# Substitutions at an antibody's interface with a bacterial response regulatory domain

Target, a bacterial response regulatory domain-containing protein: MSRKVLIVDDDPSIRTLLDDYLIELDFEILHATDGREGWALYRQHSPDLVIADIFMPEMNGLELTEKIKDSDDPPPVMLISGVPLNQTEIEMQQERADGFLEKPYMFWQMKEMINKLLPETASA

Starting antibody Fv, heavy and light variable domains: VH: QVQLQESGPGLVKPSETLSLTCSVSGGSTIGYFWTWIRQPPGKGLEWVGYISQSGNTDYNPSLKSRITISVAPSKNHFSLELTSMTAADTAVYYCARYDPVFGIGIDYWGQGTLVTVSS VL: DIVMTQSPVSLPVTPGEPASISCNSSQSSSPKKRILLLDWYLQKPGQSPKLMIYLVSRRAFGVPDRFSGSGSGTDFTLKISRVEAEDVGVYYCMQSYSHPPTFGPGTRVDIK

Folding the sequences together gives this model.
Amino acid sequence: MSRKVLIVDDDPSIRTLLDDYLIELDFEILHATDGREGWALYRQHSPDLVIADIFMPEMNGLELTEKIKDSDDPPPVMLISGVPLNQTEIEMQQERADGFLEKPYMFWQMKEMINKLLPETASA
Amino acid sequence: QVQLQESGPGLVKPSETLSLTCSVSGGSTIGYFWTWIRQPPGKGLEWVGYISQSGNTDYNPSLKSRITISVAPSKNHFSLELTSMTAADTAVYYCARYDPVFGIGIDYWGQGTLVTVSS
Amino acid sequence: DIVMTQSPVSLPVTPGEPASISCNSSQSSSPKKRILLLDWYLQKPGQSPKLMIYLVSRRAFGVPDRFSGSGSGTDFTLKISRVEAEDVGVYYCMQSYSHPPTFGPGTRVDIK
Repeated sequence: MSRKVLIVDDDPSIRTLLDDYLIELDFEILHATDGREGWALYRQHSPDLVIADIFMPEMNGLELTEKIKDSDDPPPVMLISGVPLNQTEIEMQQERADGFLEKPYMFWQMKEMINKLLPETASA
Repeated sequence: QVQLQESGPGLVKPSETLSLTCSVSGGSTIGYFWTWIRQPPGKGLEWVGYISQSGNTDYNPSLKSRITISVAPSKNHFSLELTSMTAADTAVYYCARYDPVFGIGIDYWGQGTLVTVSS
Repeated sequence: DIVMTQSPVSLPVTPGEPASISCNSSQSSSPKKRILLLDWYLQKPGQSPKLMIYLVSRRAFGVPDRFSGSGSGTDFTLKISRVEAEDVGVYYCMQSYSHPPTFGPGTRVDIK
């Protein structure tokens, strides 16, 4: 049975690359272009993992993480950042997010993090 | 246009440490992996390791105990130190840029510098 | 480590004729697995390698459209539709799907 991953990133090239990667791991993939759309798709589809860029329009990844983690039985949330975080952002990410990757990252770094957050997919 | 140039000694004695520097010009240094690759004369290519501008490194497991890669972002330089050199380490050493964002791979290479290990 | 193999080791070609180079990765437990991080590099005599193809099939900037890449799973191919004298050199595939990145041993393309 395919697990669902919600990808929230405003860069279409990143969404396309992650789509190809996650298909190799047998995930069903949901795409959102901003945090507002990400929140809507989260409520509609109940994904098993959320991967969100911190810096995006309409609702940033930190805000999205807070909303998701306030829900019942929230899934793991991995945050991705293309810029350094200030101290307040680091504290928010560390308190609520389950994983964090700083850009740039290699494919195996992403795979390793996903395996950590969803151990059942490690054997896939 | 990004340009990379290796510099360092061309001759290293056995058991000594190789130290190479790569200068980077003509583009942003953020968002890329800065990479070392080597090629023994007449042989194929071997990945040595890389570093990001934030200092995240990864090394070829076969060399990991002997490698240090470091970066000086303000000067657009990154370096390779390889300890305990032997004849097997004789190679042309390339510095290069890996662009992971679009899956592009190694899009810019330096001209390479031959390092010979001899007594 | 993923071992990359290439065939043939040497490929003499007649200008204007097509050429095809194979690259294979070691042991894939999944026939559905796509290695999307598969590159091709050309090293012309006396020069540094240059990126030709990335993501299996995408041509790098400035690469002529006579070059094409294809493949899936563990099997990948670089094709040159009409070989020109400037295409001479050693072609390497590289995977960066698994740590560490590894290169194939190279295929030498020469004019007959």

In the starting model, heavy Phe33, Tyr50, Ser52, Tyr98 and Pro100 gather around the target loop formed by Pro104, Tyr105 and Met106. The light chain covers target Phe107 and Trp108 in the helix that follows. Elsewhere, heavy Phe102 rests on target Ser13, and light Arg34 forms a salt bridge with target Glu24.

Every structure and outcome here is computed, and none has been measured. Antibody residues are labelled heavy or light and numbered sequentially along each chain. Each mutant is made from the baseline, the best design so far, and compared with it.

## Heavy CDR-H3, CDR-H1 and light CDR-L3

What does heavy Val101→Thr do in CDR-H3?

Result: Predicted affinity rises, and this mutant becomes the baseline. Valine only grazes target Ile14 and Leu17, whereas threonine settles against Ile14. Its neighbours gain contacts too, heavy Pro100 with target Tyr105 and heavy Phe102 with target Ile14. Threonine keeps valine's branched shape but trades a methyl for a hydroxyl, which may help the loop sit more closely.

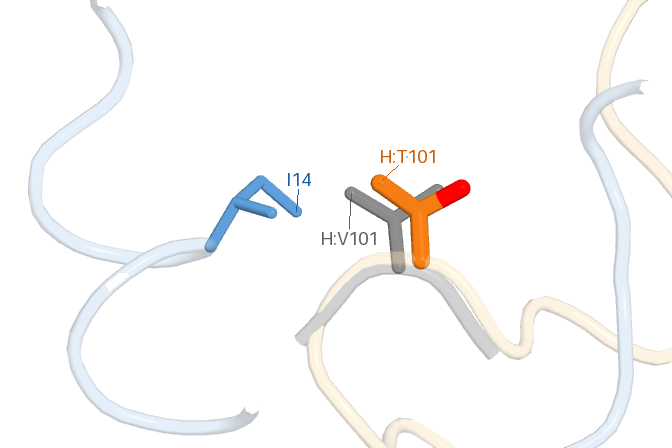
Heavy Val101→Thr beside target Ile14, with the old side chain gray, the new one orange and the target blue. Dashes in these pictures mark polar contacts in a single prediction; the text follows the consensus of the predictions, so the two can differ.

How does the antibody respond to heavy Gly31→Lys with light Ser96→Glu?

Result: The pair is expected to reduce affinity greatly and is dropped. In the baseline, heavy Gly31 in CDR-H1 brushes target Pro104, and light Ser96 in CDR-L3 brushes target Met106 and Trp108. The mutant cannot be placed reliably on the target. Long, charged side chains may fit poorly beside these nonpolar residues, though either substitution could be responsible.

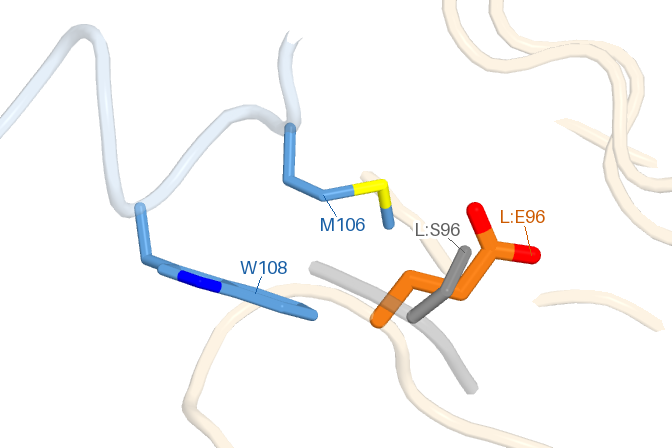
Light Ser96→Glu with target Met106 and Trp108.

What follows from heavy Ile30→Gln and light Pro101→Ala?

Result: Together they are predicted to be harmless but bring no gain, so the baseline stays. Heavy Ile30 has only a glancing contact with target Gly82, and glutamine finds no lasting partner. Alanine at light 101 lies against target Trp108 as proline does, suggesting that a small nonpolar side chain suffices there.

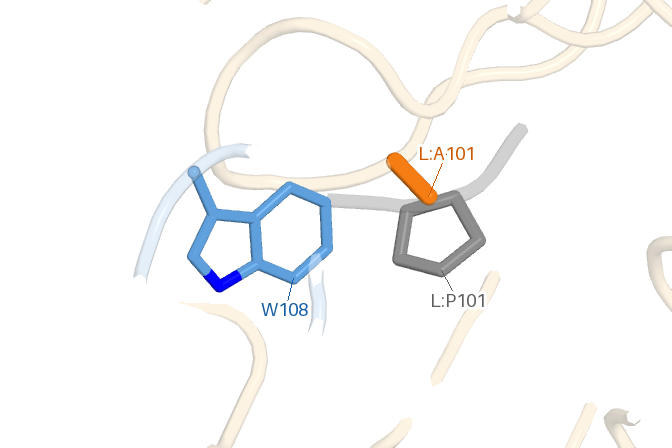
Light Pro101→Ala next to target Trp108.

What about heavy Pro100→Gly combined with light Pro101→Gly?

Result: Predicted affinity falls steeply, and neither glycine is kept. The heavy proline lies against target Pro104, Tyr105 and Met106, and the light one against target Trp108. Without them, no dependable binding arrangement emerges. Glycine removes packing surface and loosens the backbone, so one or both CDR3 loops may lose their shape.

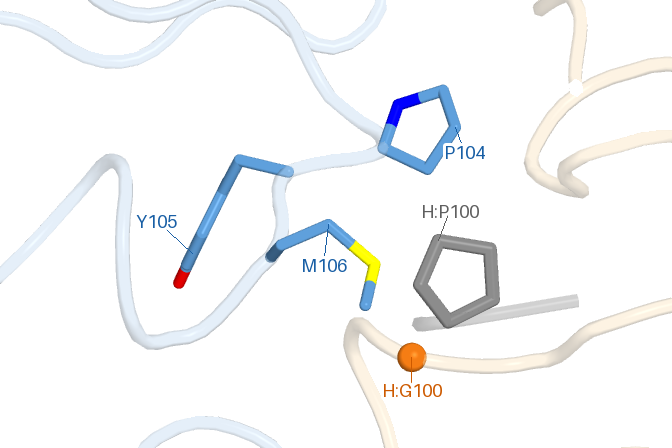
Heavy Pro100→Gly with target Pro104, Tyr105 and Met106.

How do heavy Pro100→Ala and light His99→Pro fare together?

Result: The modelled interface improves, and both substitutions join the baseline. Alanine only skims the target loop that proline packed against, along with target Leu17 and Tyr21. Proline at light 99 keeps histidine's contact with target Trp108. These contacts do not explain the gain. Proline might stiffen CDR-L3, but this mutant cannot separate the two effects.

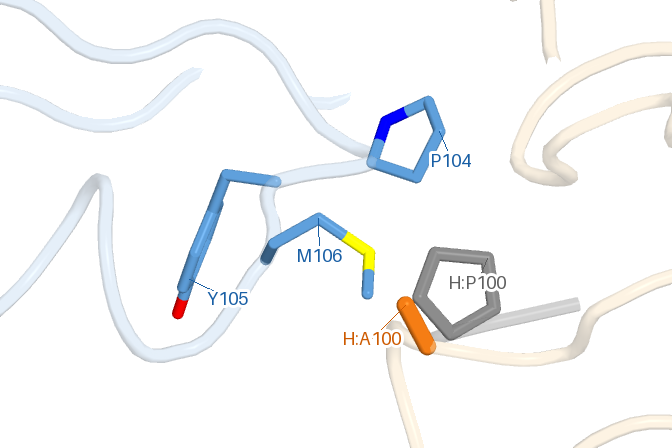
Heavy Pro100→Ala beside target Pro104, Tyr105 and Met106.

What happens with heavy Phe33→Pro and heavy Ala100→Val?

Result: This combination is predicted to be very harmful, leaving the baseline unchanged. Heavy Phe33 spans target Pro104, Tyr105 and Met106, which heavy Ala100 touches lightly, and the mutant has no trustworthy bound structure. Proline removes a broad aromatic face and may distort CDR-H1, while branched valine may crowd CDR-H3. Either could account for the loss.

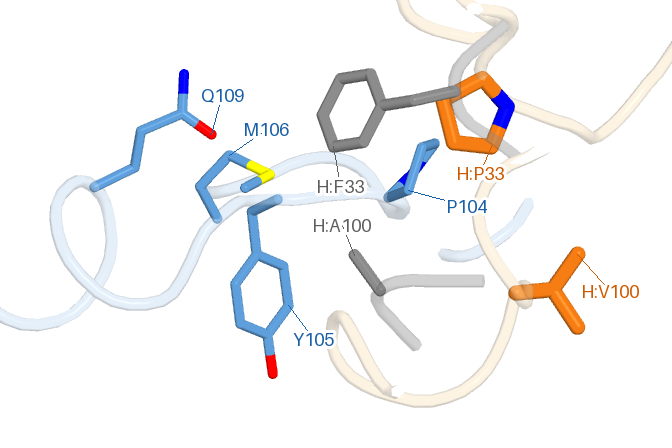
Heavy Phe33→Pro and Ala100→Val laid onto the earlier design's pose, with target Pro104, Tyr105, Met106 and Gln109.

## Heavy CDR-H3 and the light loops along the target helices

What is the effect of heavy Phe102→Tyr with light Leu36→Asn?

Result: The pair is expected to enhance affinity, and both are carried forward. Tyrosine preserves the ring's packing on target Ser13 and Ile14, and adds packing and a hydrogen bond with target Asp11, whose carboxylate suits a hydroxyl donor. Light Asn36 gives up leucine's contact with target Asp20.

Elsewhere, light Lys32 and Lys33 gain backbone hydrogen bonds with target Glu24, heavy Thr101 meets target Lys103, and light Tyr97 eases away from target Phe107. The benefit could come from either chain or both.

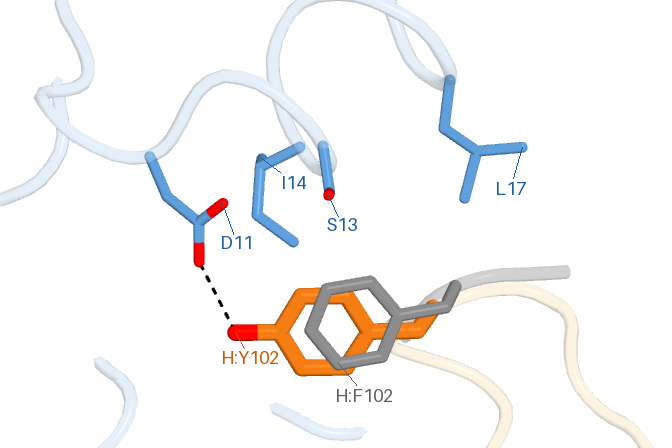
Heavy Phe102→Tyr among target Asp11, Ser13, Ile14 and Leu17.

Where do light Lys32→Ser and light Tyr97→Asp lead?

Result: The modelled interface deteriorates, and the mutant is set aside. Light Lys32 has a salt bridge to target Asp26, plus packing and a backbone hydrogen bond with target Glu24. Serine holds none of these. Light Asp97 replaces faint contacts at target Phe107 and Trp108 with a salt bridge and backbone hydrogen bond to target Lys111.

CDR-H3 also gains contacts with target Tyr105 and Met106, but heavy Ser54, heavy Asn56 and light Ser30 lose hydrogen bonds to target Glu102, Gln109 and Glu24, respectively. The new charge pair apparently cannot repay the losses across the interface.

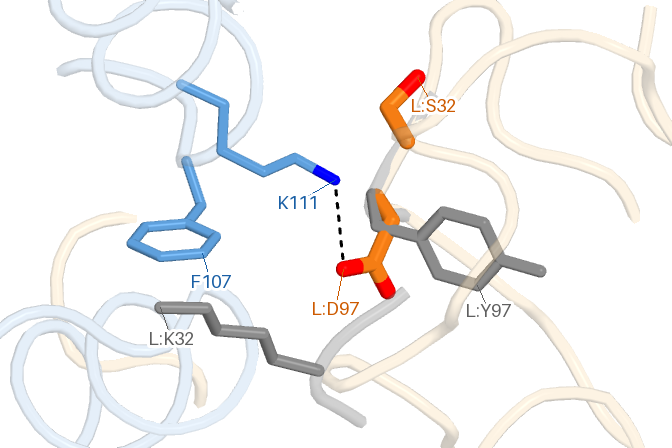
Light Lys32→Ser and Tyr97→Asp with target Phe107 and Lys111, the old binder laid onto the new pose.

What does heavy Ala100→Pro do on its own?

Result: Predicted affinity holds about level, and alanine remains in the baseline. The restored proline presses on target Met106, heavy Thr101 hydrogen-bonds to the backbone of target Tyr105, and light Tyr97 regains target Phe107. Heavy Tyr102, however, loses its packing on target Asp11. Since alanine and proline serve about equally here, the earlier gain may owe more to light Pro99, though that substitution is never tested alone.

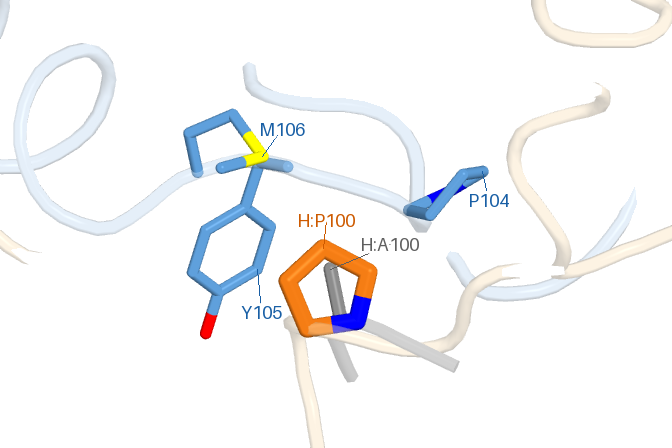
Heavy Ala100→Pro alongside target Pro104, Tyr105 and Met106.

And heavy Tyr102→Ser, also on its own?

Result: Serine is predicted to be harmful, so tyrosine stays. The hydrogen bond to target Asp11 disappears, as does packing on target Asp11, Ser13 and Ile14. Serine has a hydroxyl too, but probably lacks the reach and surface of a ring. More distant contacts with target Glu102, Glu24 and Asp20 are also lost, and new CDR-H3 contacts with target Tyr105 and Met106 do not compensate.

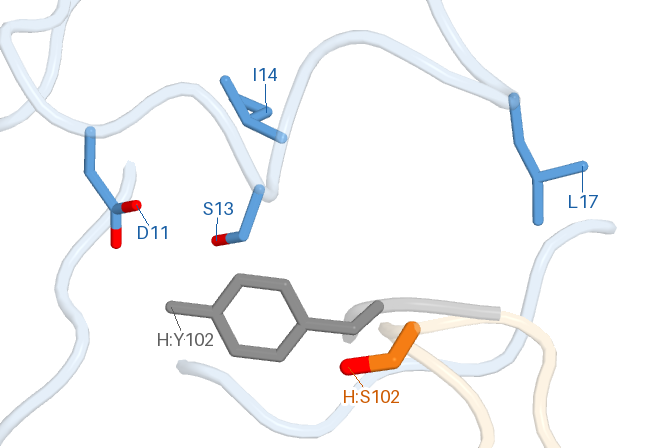
Heavy Tyr102→Ser with target Asp11, Ser13, Ile14 and Leu17.

## The CDR1 loops and their CDR3 neighbours

How do heavy Gly31→Ser and light Tyr97→Phe compare with the baseline?

Result: They are predicted to be roughly neutral and are not adopted. Serine stays in light contact with target Lys103 and Pro104 and just reaches target Gly82. Phenylalanine, like tyrosine, only grazes target Phe107 and Trp108. Both conservative changes seem tolerable at these loose contacts, even though heavy Asn56 loses its hydrogen bond to target Gln109.

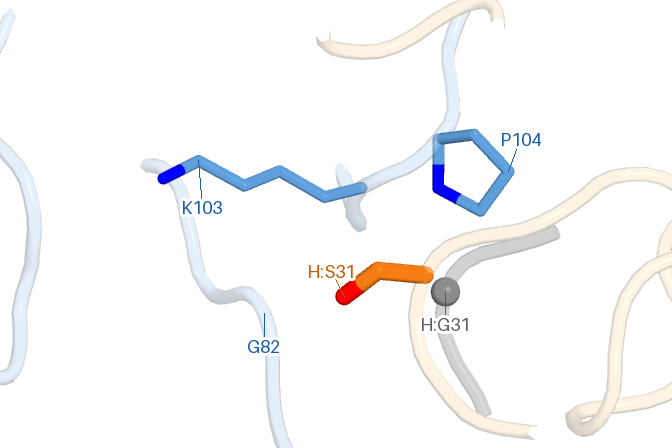
Heavy Gly31→Ser near target Gly82, Lys103 and Pro104.

What comes of heavy Tyr32→Met together with heavy Tyr102→Val?

Result: The modelled interface deteriorates sharply, and the baseline stands. Methionine brushes target Pro104 much as heavy Tyr32 does. Valine loses the hold on target Asp11, Ser13 and Ile14 and scarcely reaches target Leu17. That fits a preference for a ring at heavy 102, although losing heavy Tyr32 may also unsettle CDR-H1.

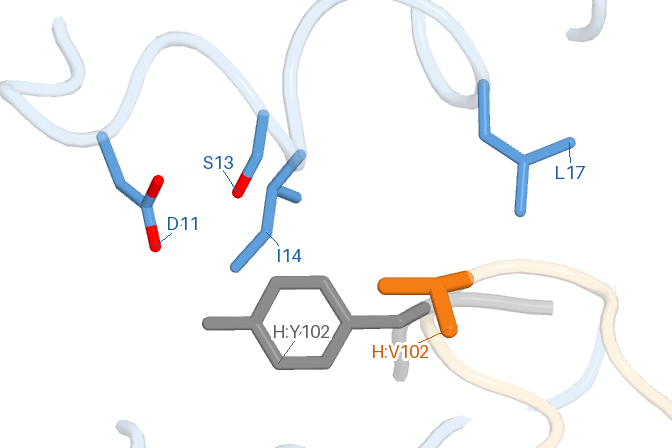
Heavy Tyr102→Val beside target Asp11, Ser13, Ile14 and Leu17.

What do light Ile35→Phe and light Ser96→Asn change?

Result: Predicted affinity falls, and neither is retained. Isoleucine sits among target Tyr21, Glu24 and Phe107, linking two helices, whereas phenylalanine lies along just one, at target Leu17, Asp20 and Tyr21. Light Asn96 meets target Trp108 more closely than serine does. Meanwhile, hydrogen bonds from heavy Ser54 to target Glu102 and light Lys33 to target Glu24 vanish, as does light Arg34's packing on target Asp20. The larger ring may displace CDR-L1, but asparagine could share the blame.

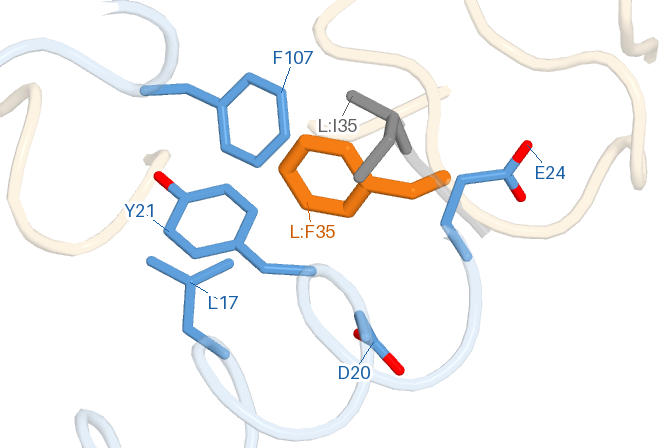
Light Ile35→Phe with target Leu17, Asp20, Tyr21, Glu24 and Phe107.

How does light Ser30→Gly affect the interface?

Result: Affinity is expected to change little, and the baseline keeps serine. Glycine gives up the hydrogen bond to target Glu24, while light Lys32 gains contact with target Ile23. This bond may be dispensable because other CDR-L1 residues also hold that glutamate.

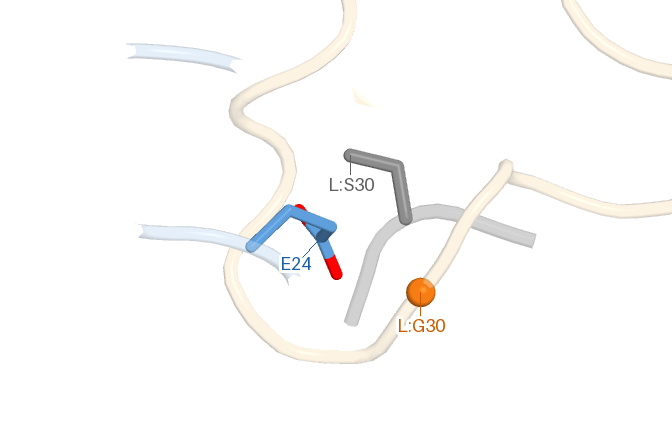
Light Ser30→Gly next to target Glu24.

## The whole interface

The best design overall carries heavy Pro100→Ala, Val101→Thr and Phe102→Tyr, with light Leu36→Asn and His99→Pro. Its predicted binding is far better than the starting antibody's, and its interface is modelled with confidence.

Final sequence: VH: QVQLQESGPGLVKPSETLSLTCSVSGGSTIGYFWTWIRQPPGKGLEWVGYISQSGNTDYNPSLKSRITISVAPSKNHFSLELTSMTAADTAVYYCARYDATYGIGIDYWGQGTLVTVSS VL: DIVMTQSPVSLPVTPGEPASISCNSSQSSSPKKRINLLDWYLQKPGQSPKLMIYLVSRRAFGVPDRFSGSGSGTDFTLKISRVEAEDVGVYYCMQSYSPPPTFGPGTRVDIK

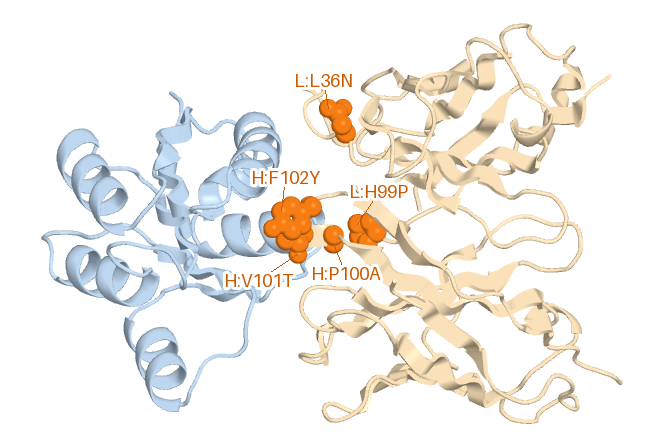
The final complex, with the target pale blue, the antibody pale orange and side chains that differ from the start as orange spheres.

The predictions favor aromatic cover for the target's Pro104–Met106 loop, supplied by heavy Phe33, Tyr50 and Tyr98. Polar heavy Ser54 and Asn56 border it with hydrogen bonds to target Glu102 and Gln109. In CDR-H3, the models accept alanine or proline at heavy 100, prefer threonine to valine at heavy 101, and favor tyrosine at heavy 102 to cover target Ser13 and Ile14 and reach Asp11.

On the light chain, they favor compact nonpolar residues against target Trp108: proline at light 99, and proline or alanine at light 101. The target's acidic Asp20, Glu24 and Asp26 are matched by basic light Lys32 and Arg34 and by backbone hydrogen bonds, with light Ile35 bridging to target Phe107.

The clearest thing to avoid is a short side chain at heavy 102. With less certainty, because these were tested in pairs, the predictions also disfavor long charged residues at heavy 31 and light 96, glycines at heavy 100 and light 101, and heavy Pro33 with Val100. The same caution applies to light Ser32 with Asp97 and light Phe35 with Asn96, where new contacts come at the cost of established ones.